The target is a PPOX class F420-dependent oxidoreductase from Gordonia, possibly a single domain of the full protein. The binder is a nanobody (VHH) of 113 residues, and its site on the target spans helix, strand and loop. Every structure and binding outcome here is predicted; none comes from an experiment.

Target sequence: MSEPTLSDPAIRDFLTSGTKTGHLGYTAADGRPLVVPVWFVLDGDRIAFNTGATTAKGRALLRDSRVVMAVDLPEPPFGFVQVQGIARVTDDLDEVRRIATMCGARYMGAERAEEFGARNGVTGELGIWIEPSKVIASLDVTA

Starting nanobody: DVQLVESGGGLVQPGGSLRLSCAASESTFLKNLVAWYRQGPGEQRELVAVIFRDGSTRYADSVKGRFTISRDNAKNMVYLLMSNLRPEDTAVYYCNRNPPDPWGQGTQVTVSS

This is the structural model for those sequences.
């Protein structure tokens, strides 16, 4: 039986439908697990999002690339996807802006995509790709 | 894998200066931000300074105004100039461009006690 991947159409549909946020898990400097919601999109077979280099999560990702993201449906059938992987960081402003624009389009609509691209596609902001190492999916928890 | 080599550490008196160097075996520094980190005795590794590909920089509050990160793209080198050193700056210093790249051995900086 093959392992779930981000190329699976059902998983991709779950991750991209609506405006569900990604609950990003990362490691604090002292080893504590931390979790925060982030806007995300799929960029090929990777999850992509932005964060500031000097925020708590930005500093953590520059220190430790191990991450997890959980995305859930907060209503029946209460499905979820968990993606475990490694963070790849870019400060290429064209890429940062591209990712920020896609996130803006997803969460605020196409008409505001460029506004968020310009707002978040600036020096000091990072683009992050999660390269998956393991995907866990349970798309119909209450069935 | 990129091998990162830190150098330039040593013993220095409080108020002194040192310049640390970070060399990579490949020119990928030109395509990535680079950061310096340090790990003091019994402490976790902490971010000290970042230089972005466009040359802009960011610093931890504890070193702002005293440390300067810089890059020489022609030599594929990144530097950390440390001025007005204090005993609490004693640590092993590391550079890295994008964890999870393997950490180097680091370079020890000891501010005299």
């Amino acid at each position: 039986m093959s392992e779930p991947t981000l190329s699976d159409p059902a998983i991709r549909d779950f991750l991209t439908s609506g405006t569900k946020t990604g609950h990003l898990g990362y490691t604090a400097a002292d080893g504590r697990p931390l979790v925060v919601p982030v806007w995300f999109v799929l960029d090929g077979d990777r999850i992509a999002f932005n964060t500031g280099a000097t925020t708590a999560k930005g500093r953590a990702l520059l220190r430790d690339s191990r991450v997890v993201m959980a995305v859930d449906l907060p209503e029946p059938p209460f499905g979820f996807v968990q993606v475990q992987g490694i963070a790849r960081v870019t400060d290429d402003l064209d890429e940062v802006r591209r990712i920020a624009t896609m996130c803006g389009a997803r969460y605020m609509g196409a008409e505001r995509a460029e506004e968020f691209g310009a707002r978040n596609g600036v020096t000091g902001e990072l683009g992050i790709w999660i390269e998956p190492s393991k995907v866990i999916a349970s798309l119909d928890v209450t069935a | 894998d990129v091998q990162l080599v830190e150098s330039g550490g040593g013993l220095v008196q409080p108020g002194g200066s040192l310049r640390l160097s970070c060399a990579a075996s490949e020119s990928t520094f030109l395509k990535n931000l680079v950061a310096w980190y340090r790990q003091g005795p019994g402490e976790q590794r902490e971010l000290v300074a970042v230089i972005f590909r466009d040359g802009s920089t960011r610093y931890a509050d504890s070193v702002k105004g005293r440390f300067t990160i810089s890059r020489d793209n022609a030599k594929n080198m990144v530097y950390l100039l440390m001025s007005n050193l204090r005993p609490e700056d004693t640590a092993v210093y590391y550079c890295n461009r994008n964890p999870p790249d393997p950490w180097g051995q680091g370079t020890q900086v000891t501010v005299s006690s």

Residues are numbered sequentially along each chain, not by an antibody scheme. The site includes a helical patch around the target's L62, a strand from I86 to T90 followed by the acidic D91 and D92, and loops carrying A53 and T123. Mutations are always in the nanobody, and each variant is built on and compared with the best design so far.

## Variant 1

With S56N/P100A, computed binding goes up. In CDR2, S56 grazes the target's T123, while N56 has no steady contact. In CDR3, A100 lies as lightly against the target's S65 and I86 to R88 as proline does. Alanine may let the loop settle differently, since the nanobody's N98 and D101 now engage the target's R88, although framework Q44 loses its packing. Both mutations are carried forward.

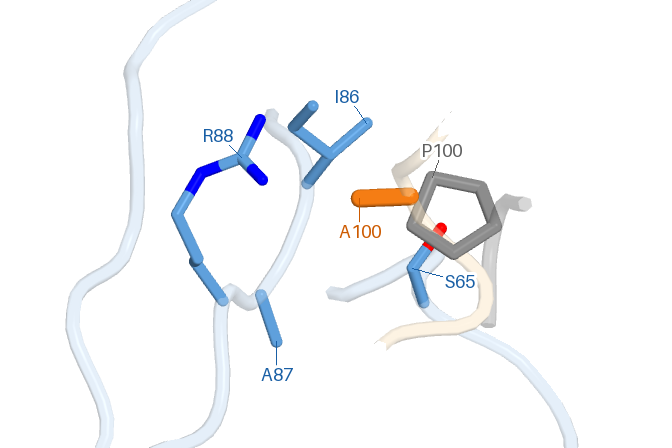
P100A beside the target's S65 and I86 to R88, with the old side chain gray, the new one orange and target residues blue. Throughout, dashed lines are the polar contacts of just the one model drawn; the text counts only contacts that most of the models share.

## Variant 2

N32W/F52S sends computed binding far down. Before the change, N32 in CDR1 brushes the target's V89 and D91, and F52 in CDR2 packs against A53 and L62. The variant cannot be placed reliably on the target. Losing the aromatic ring or crowding CDR1 with tryptophan could each be responsible.

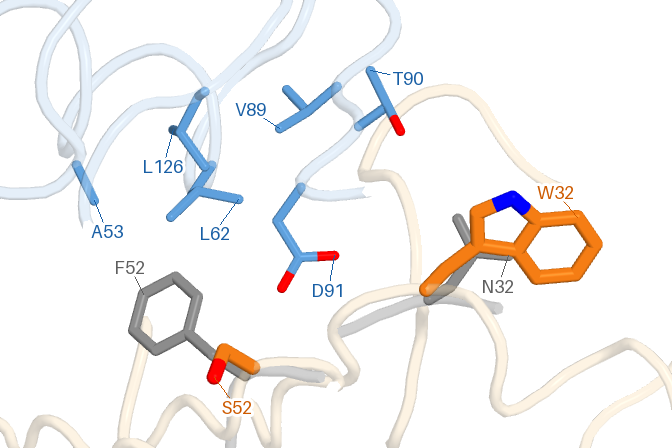
N32W/F52S with the target's A53, L62, V89 to D91 and L126.

## Variant 3

D101G raises computed binding. This CDR3 position trades a salt bridge with the target's R88 for a backbone hydrogen bond to the same residue. Elsewhere, the nanobody's N32 gains packing on T90, and its R53 shifts from D92 toward L93 and T123. The salt bridge is evidently dispensable in the model, perhaps because an exposed ion pair gains little over contact with water. G101 is kept.

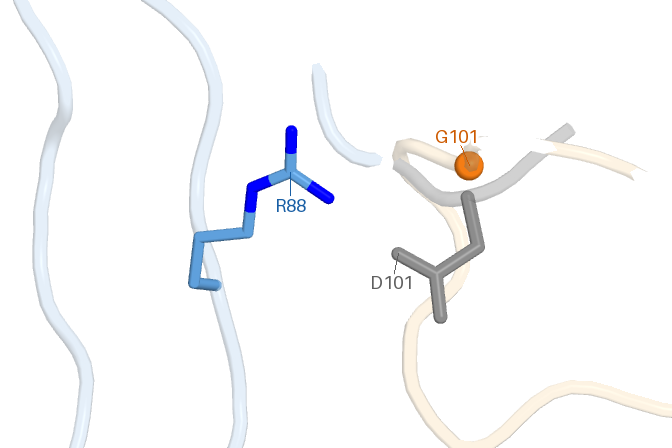
D101G beside the target's R88.

## Variant 4

Computed binding drops sharply with D54R/R97F. In CDR2, R54 keeps the aspartate's packing on the target's T123 and adds a hydrogen bond, while the nanobody's R53 loses its own bond to T123. Position 97 in CDR3 only skims the target's V89 either way. These modest changes do not explain so large a fall.

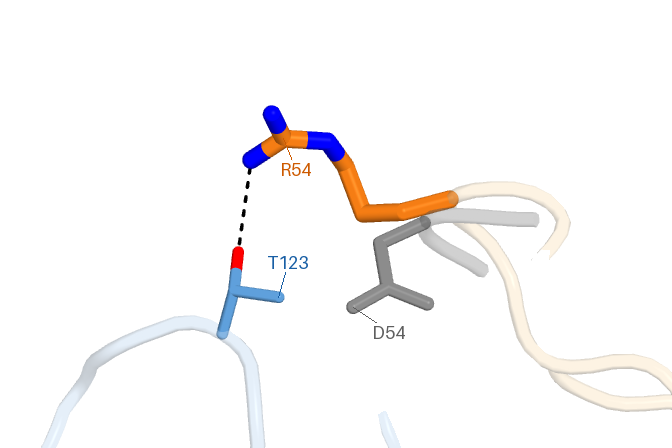
D54R beside the target's T123.

## Variant 5

For K31R/N98F, computed binding goes down steeply. K31 in CDR1 starts at the edge of the target's D91, D92 and D94, and N98 in CDR3 packs against R88. No dependable pose emerges for the variant. The first mutation preserves charge, so the bulky ring at 98 is the likelier cause, though the pair cannot establish that.

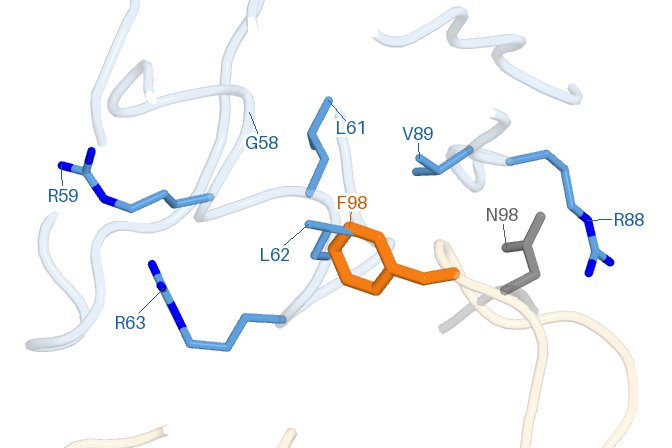
N98F, overlaid on the earlier design's pose, with nearby target residues including L62, R88 and V89.

## Variant 6

R53G/G101D lowers computed binding. In CDR2, G53 retains a backbone hydrogen bond to the target's D91 but lacks the arginine's reach to L93 and T123. D101 restores the salt bridge with R88, while the nanobody's N32 loses its hold on T90 and D91. Undoing the favorable D101G may account for some or all of the decline.

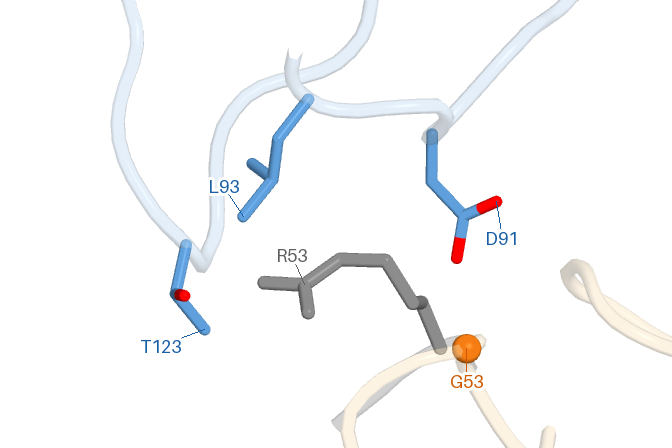
R53G with the target's D91, L93 and T123.

## Variant 7

K31R alone leaves computed binding about level. Arginine, like lysine, offers a positive charge but makes only glancing contact with the target's D91, D92 and D94. K31 stays. This result also points to N98F as the main problem in variant 5.

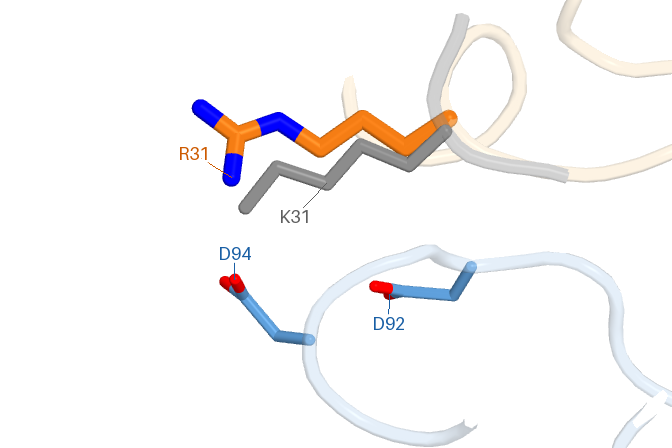
K31R near the target's D92 and D94.

## Variant 8

N32E/F52W brings a large fall in computed binding. N32 hydrogen-bonds to the target's T90 and the backbone of D91; glutamate loses those bonds and puts a negative charge near D92, where repulsion is expected. W52 still packs on the target's A53 but exchanges L62 for D91, a poorer partner for a nonpolar ring. Either mutation could contribute.

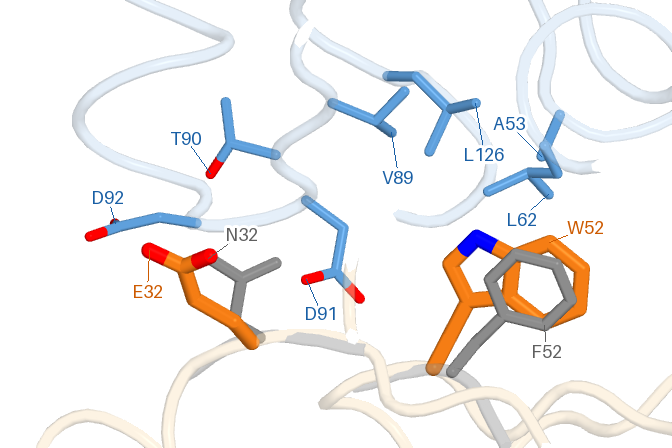
N32E/F52W with the target's A53, L62, V89 to D92 and L126.

## Variant 9

With L33P/N98R, computed binding is far lower. L33 in CDR1 packs against the target's L62 and D91 and hydrogen-bonds to D91 through its backbone, while N98 rests on R88. The variant's placement is uncertain. Proline has no backbone NH to donate, and arginine at 98 would bring bulk and like charge toward R88.

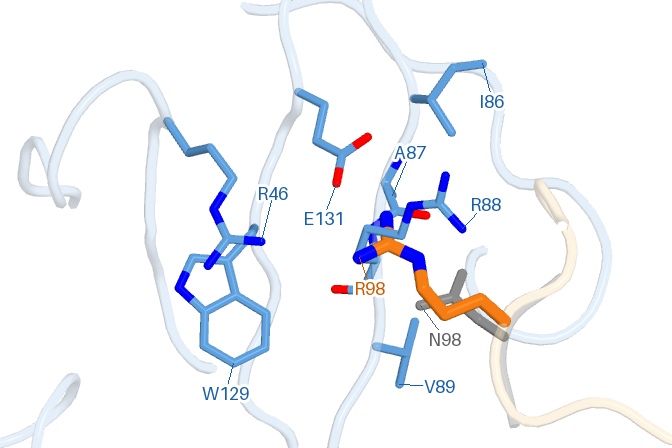
N98R, overlaid on the earlier design's pose, with the target's I86 to V89, R46, W129 and E131.

## Variant 10

L33P/R58N also takes computed binding far down. P33 packs on the target's L62 and V89 to D91, but leucine's backbone bond to D91 is gone, as is the one neighboring N32 makes to that residue. In CDR2, R58 bonds to the backbone of the target's A53 and packs on R59, whereas N58 hardly reaches R59. The added packing apparently cannot offset these losses.

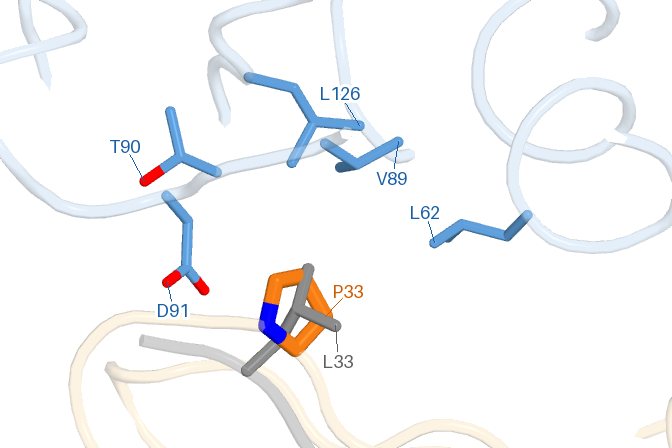
L33P with the target's L62, V89 to D91 and L126.

## Variant 11

Computed binding rises with R53S/R58M. S53 gives up contact with the target's L93 and T123, but preserves the backbone-mediated bonds with D91 and adds another hydrogen bond to it, a role that suits a short hydroxyl side chain. M58 loses the bond to the target's A53 yet still packs on R59, plausibly benefiting from no longer pairing two positive charges. Both mutations are retained.

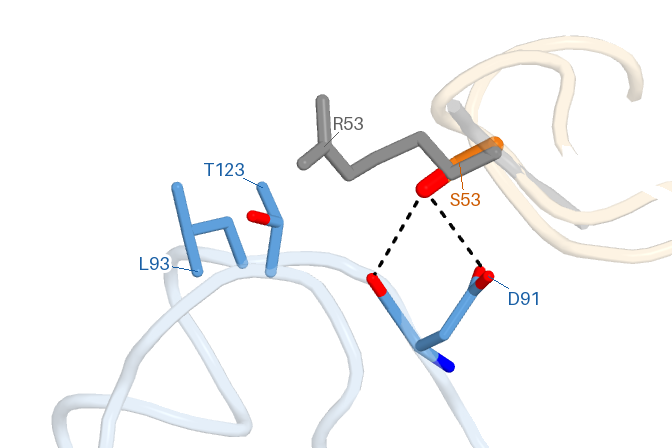
R53S with the target's D91, L93 and T123.

## Variant 12

D54M/N98I moves computed binding down. M54 packs against the target's T123, which D54 only brushes in the best design so far, and I98 extends the asparagine's packing from R88 to V89. The added contacts do not explain the decline, though a branched side chain at 98 may constrain CDR3.

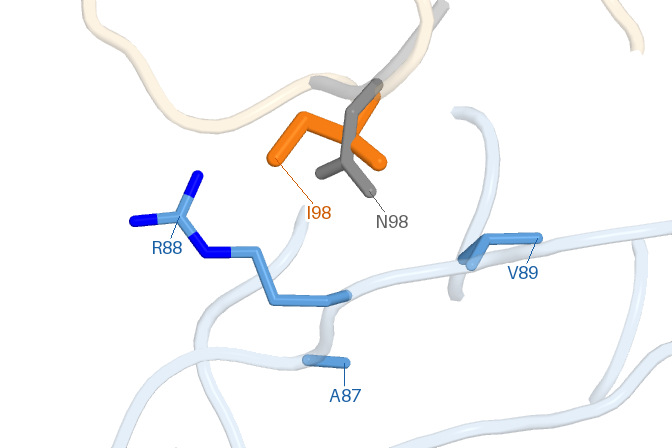
N98I against the target's A87, R88 and V89.

## Variant 13

N98G/G101N pushes computed binding up. G98 gives up packing on the target's R88 and merely grazes V89, while N101 only brushes R88 in place of glycine's backbone bond. Contacts alone do not account for the gain. One reading, consistent with the larger residues tried at 98, is that CDR3 fits better with little bulk there. The pair is carried forward.

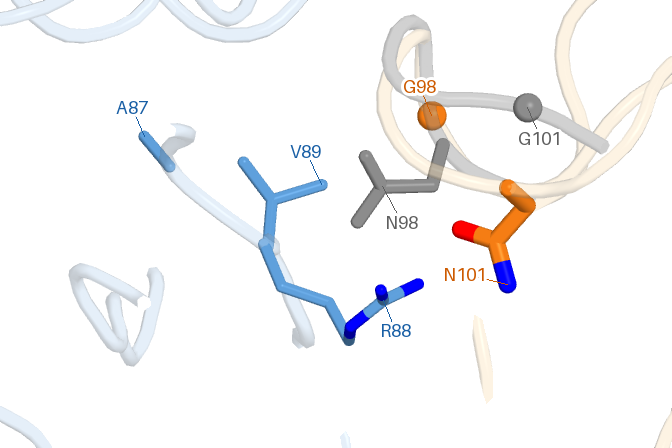
N98G/G101N beside the target's A87, R88 and V89.

## Variant 14

Under F52V/P99S, computed binding falls a long way. Valine loses the ring's packing on the target's A53 and L62 and only skims D91. In CDR3, P99 lies against the target's L62 to S65; serine substitutes hydrogen bonds to L62 and S65. The nanobody's K31 also loses the salt bridges it has by now formed with D92 and D94. The new polar bonds seem a poor exchange.

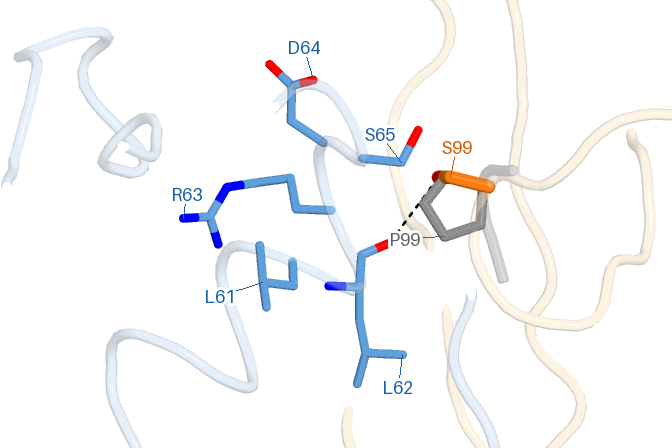
P99S against the target's L61 to S65.

## Variant 15

S53P/R97I cuts computed binding heavily. Proline, with neither a hydroxyl nor a backbone NH, loses all of serine's hydrogen bonds to the target's D91. I97 loses the arginine's faint contact with V89, and the nanobody's K31 again loses its salt bridges. Disruption around D91 is a plausible cause, though R97I may contribute.

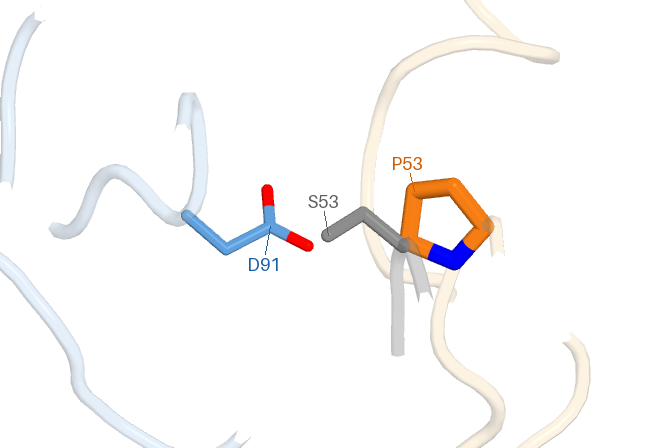
S53P beside the target's D91.

## Variant 16

R97T/G98L results in much lower computed binding. T97, like arginine, just touches the target's V89. L98 packs on R88 where glycine only grazes V89, but the nanobody's P99 loses contact with the target's R63 and D64. Bulk at 98 may displace the adjacent proline, although the effect of replacing R97 cannot be separated out.

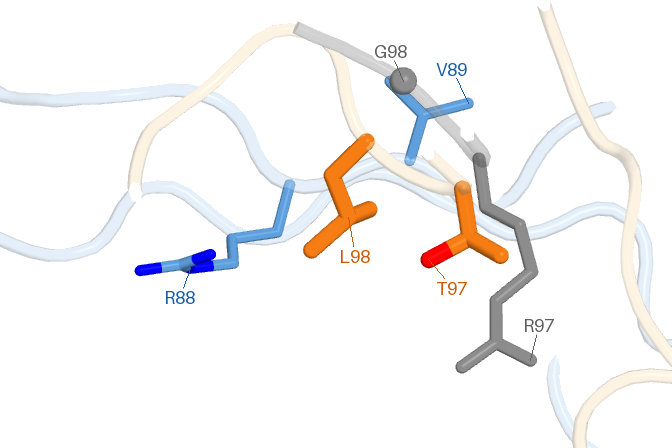
R97T/G98L beside the target's R88 and V89.

## Variant 17

With V50F/F52W, computed binding goes far down. In CDR2, F50 packs on the target's L62, which valine hardly touches. W52 keeps contact with the target's A53 but leaves L62 for D91 and G124. In CDR1, K31 loses its salt bridge to D94 and N32 its packing on T90, suggesting that the two larger rings shift the nanobody.

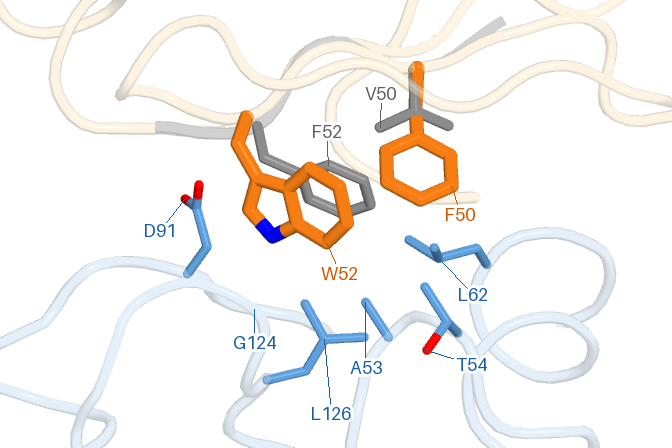
V50F/F52W with the target's A53, T54, L62, D91, G124 and L126.

## The resulting design

Variant 13 is the best overall, carrying R53S/S56N/R58M/N98G/P100A/D101N relative to the start. Its computed binding is far higher than the starting nanobody's, and its interface is predicted with confidence.

Final nanobody: DVQLVESGGGLVQPGGSLRLSCAASESTFLKNLVAWYRQGPGEQRELVAVIFSDGNTMYADSVKGRFTISRDNAKNMVYLLMSNLRPEDTAVYYCNRGPANPWGQGTQVTVSS

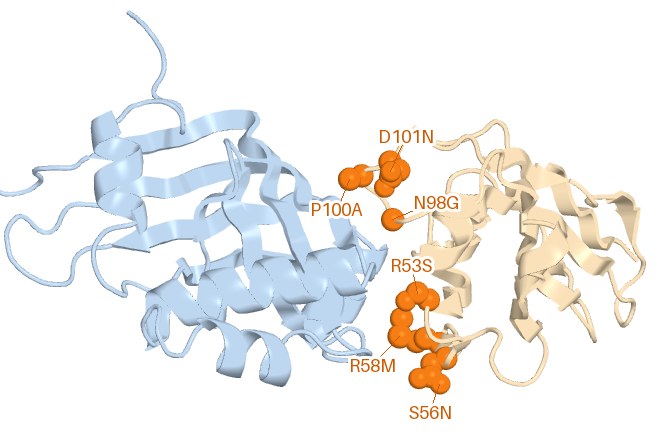
The final complex, with the target pale blue, the nanobody pale orange and side chains that differ from the start as orange spheres.

## What this target wants

The predictions favor nonpolar packing around the target's L62, supplied by the nanobody's L33, L47, F52 and P99, with Y37 bonding to the L62 backbone. Every variant with a smaller or larger residue at 52 fares much worse. Like most lessons here, that rests on paired mutations.

Along the target's T90 to D94, the models favor hydrogen bonding and positive charge: asparagine at 32, an intact backbone NH at 33, serine at 53, and lysine at 31, where arginine performs similarly. Against the target's R59, they favor a long, uncharged side chain such as M58.

Beside the target's strand, the preferred CDR3 has glycine at 98, alanine at 100 and a neutral residue at 101, with no need for a salt bridge to R88. R97 and D54 are best left alone, since no variant replacing them improves, although their contacts do not show why. The predictions argue against bulk at 98, proline at 33 or 53, and negative charge at 32.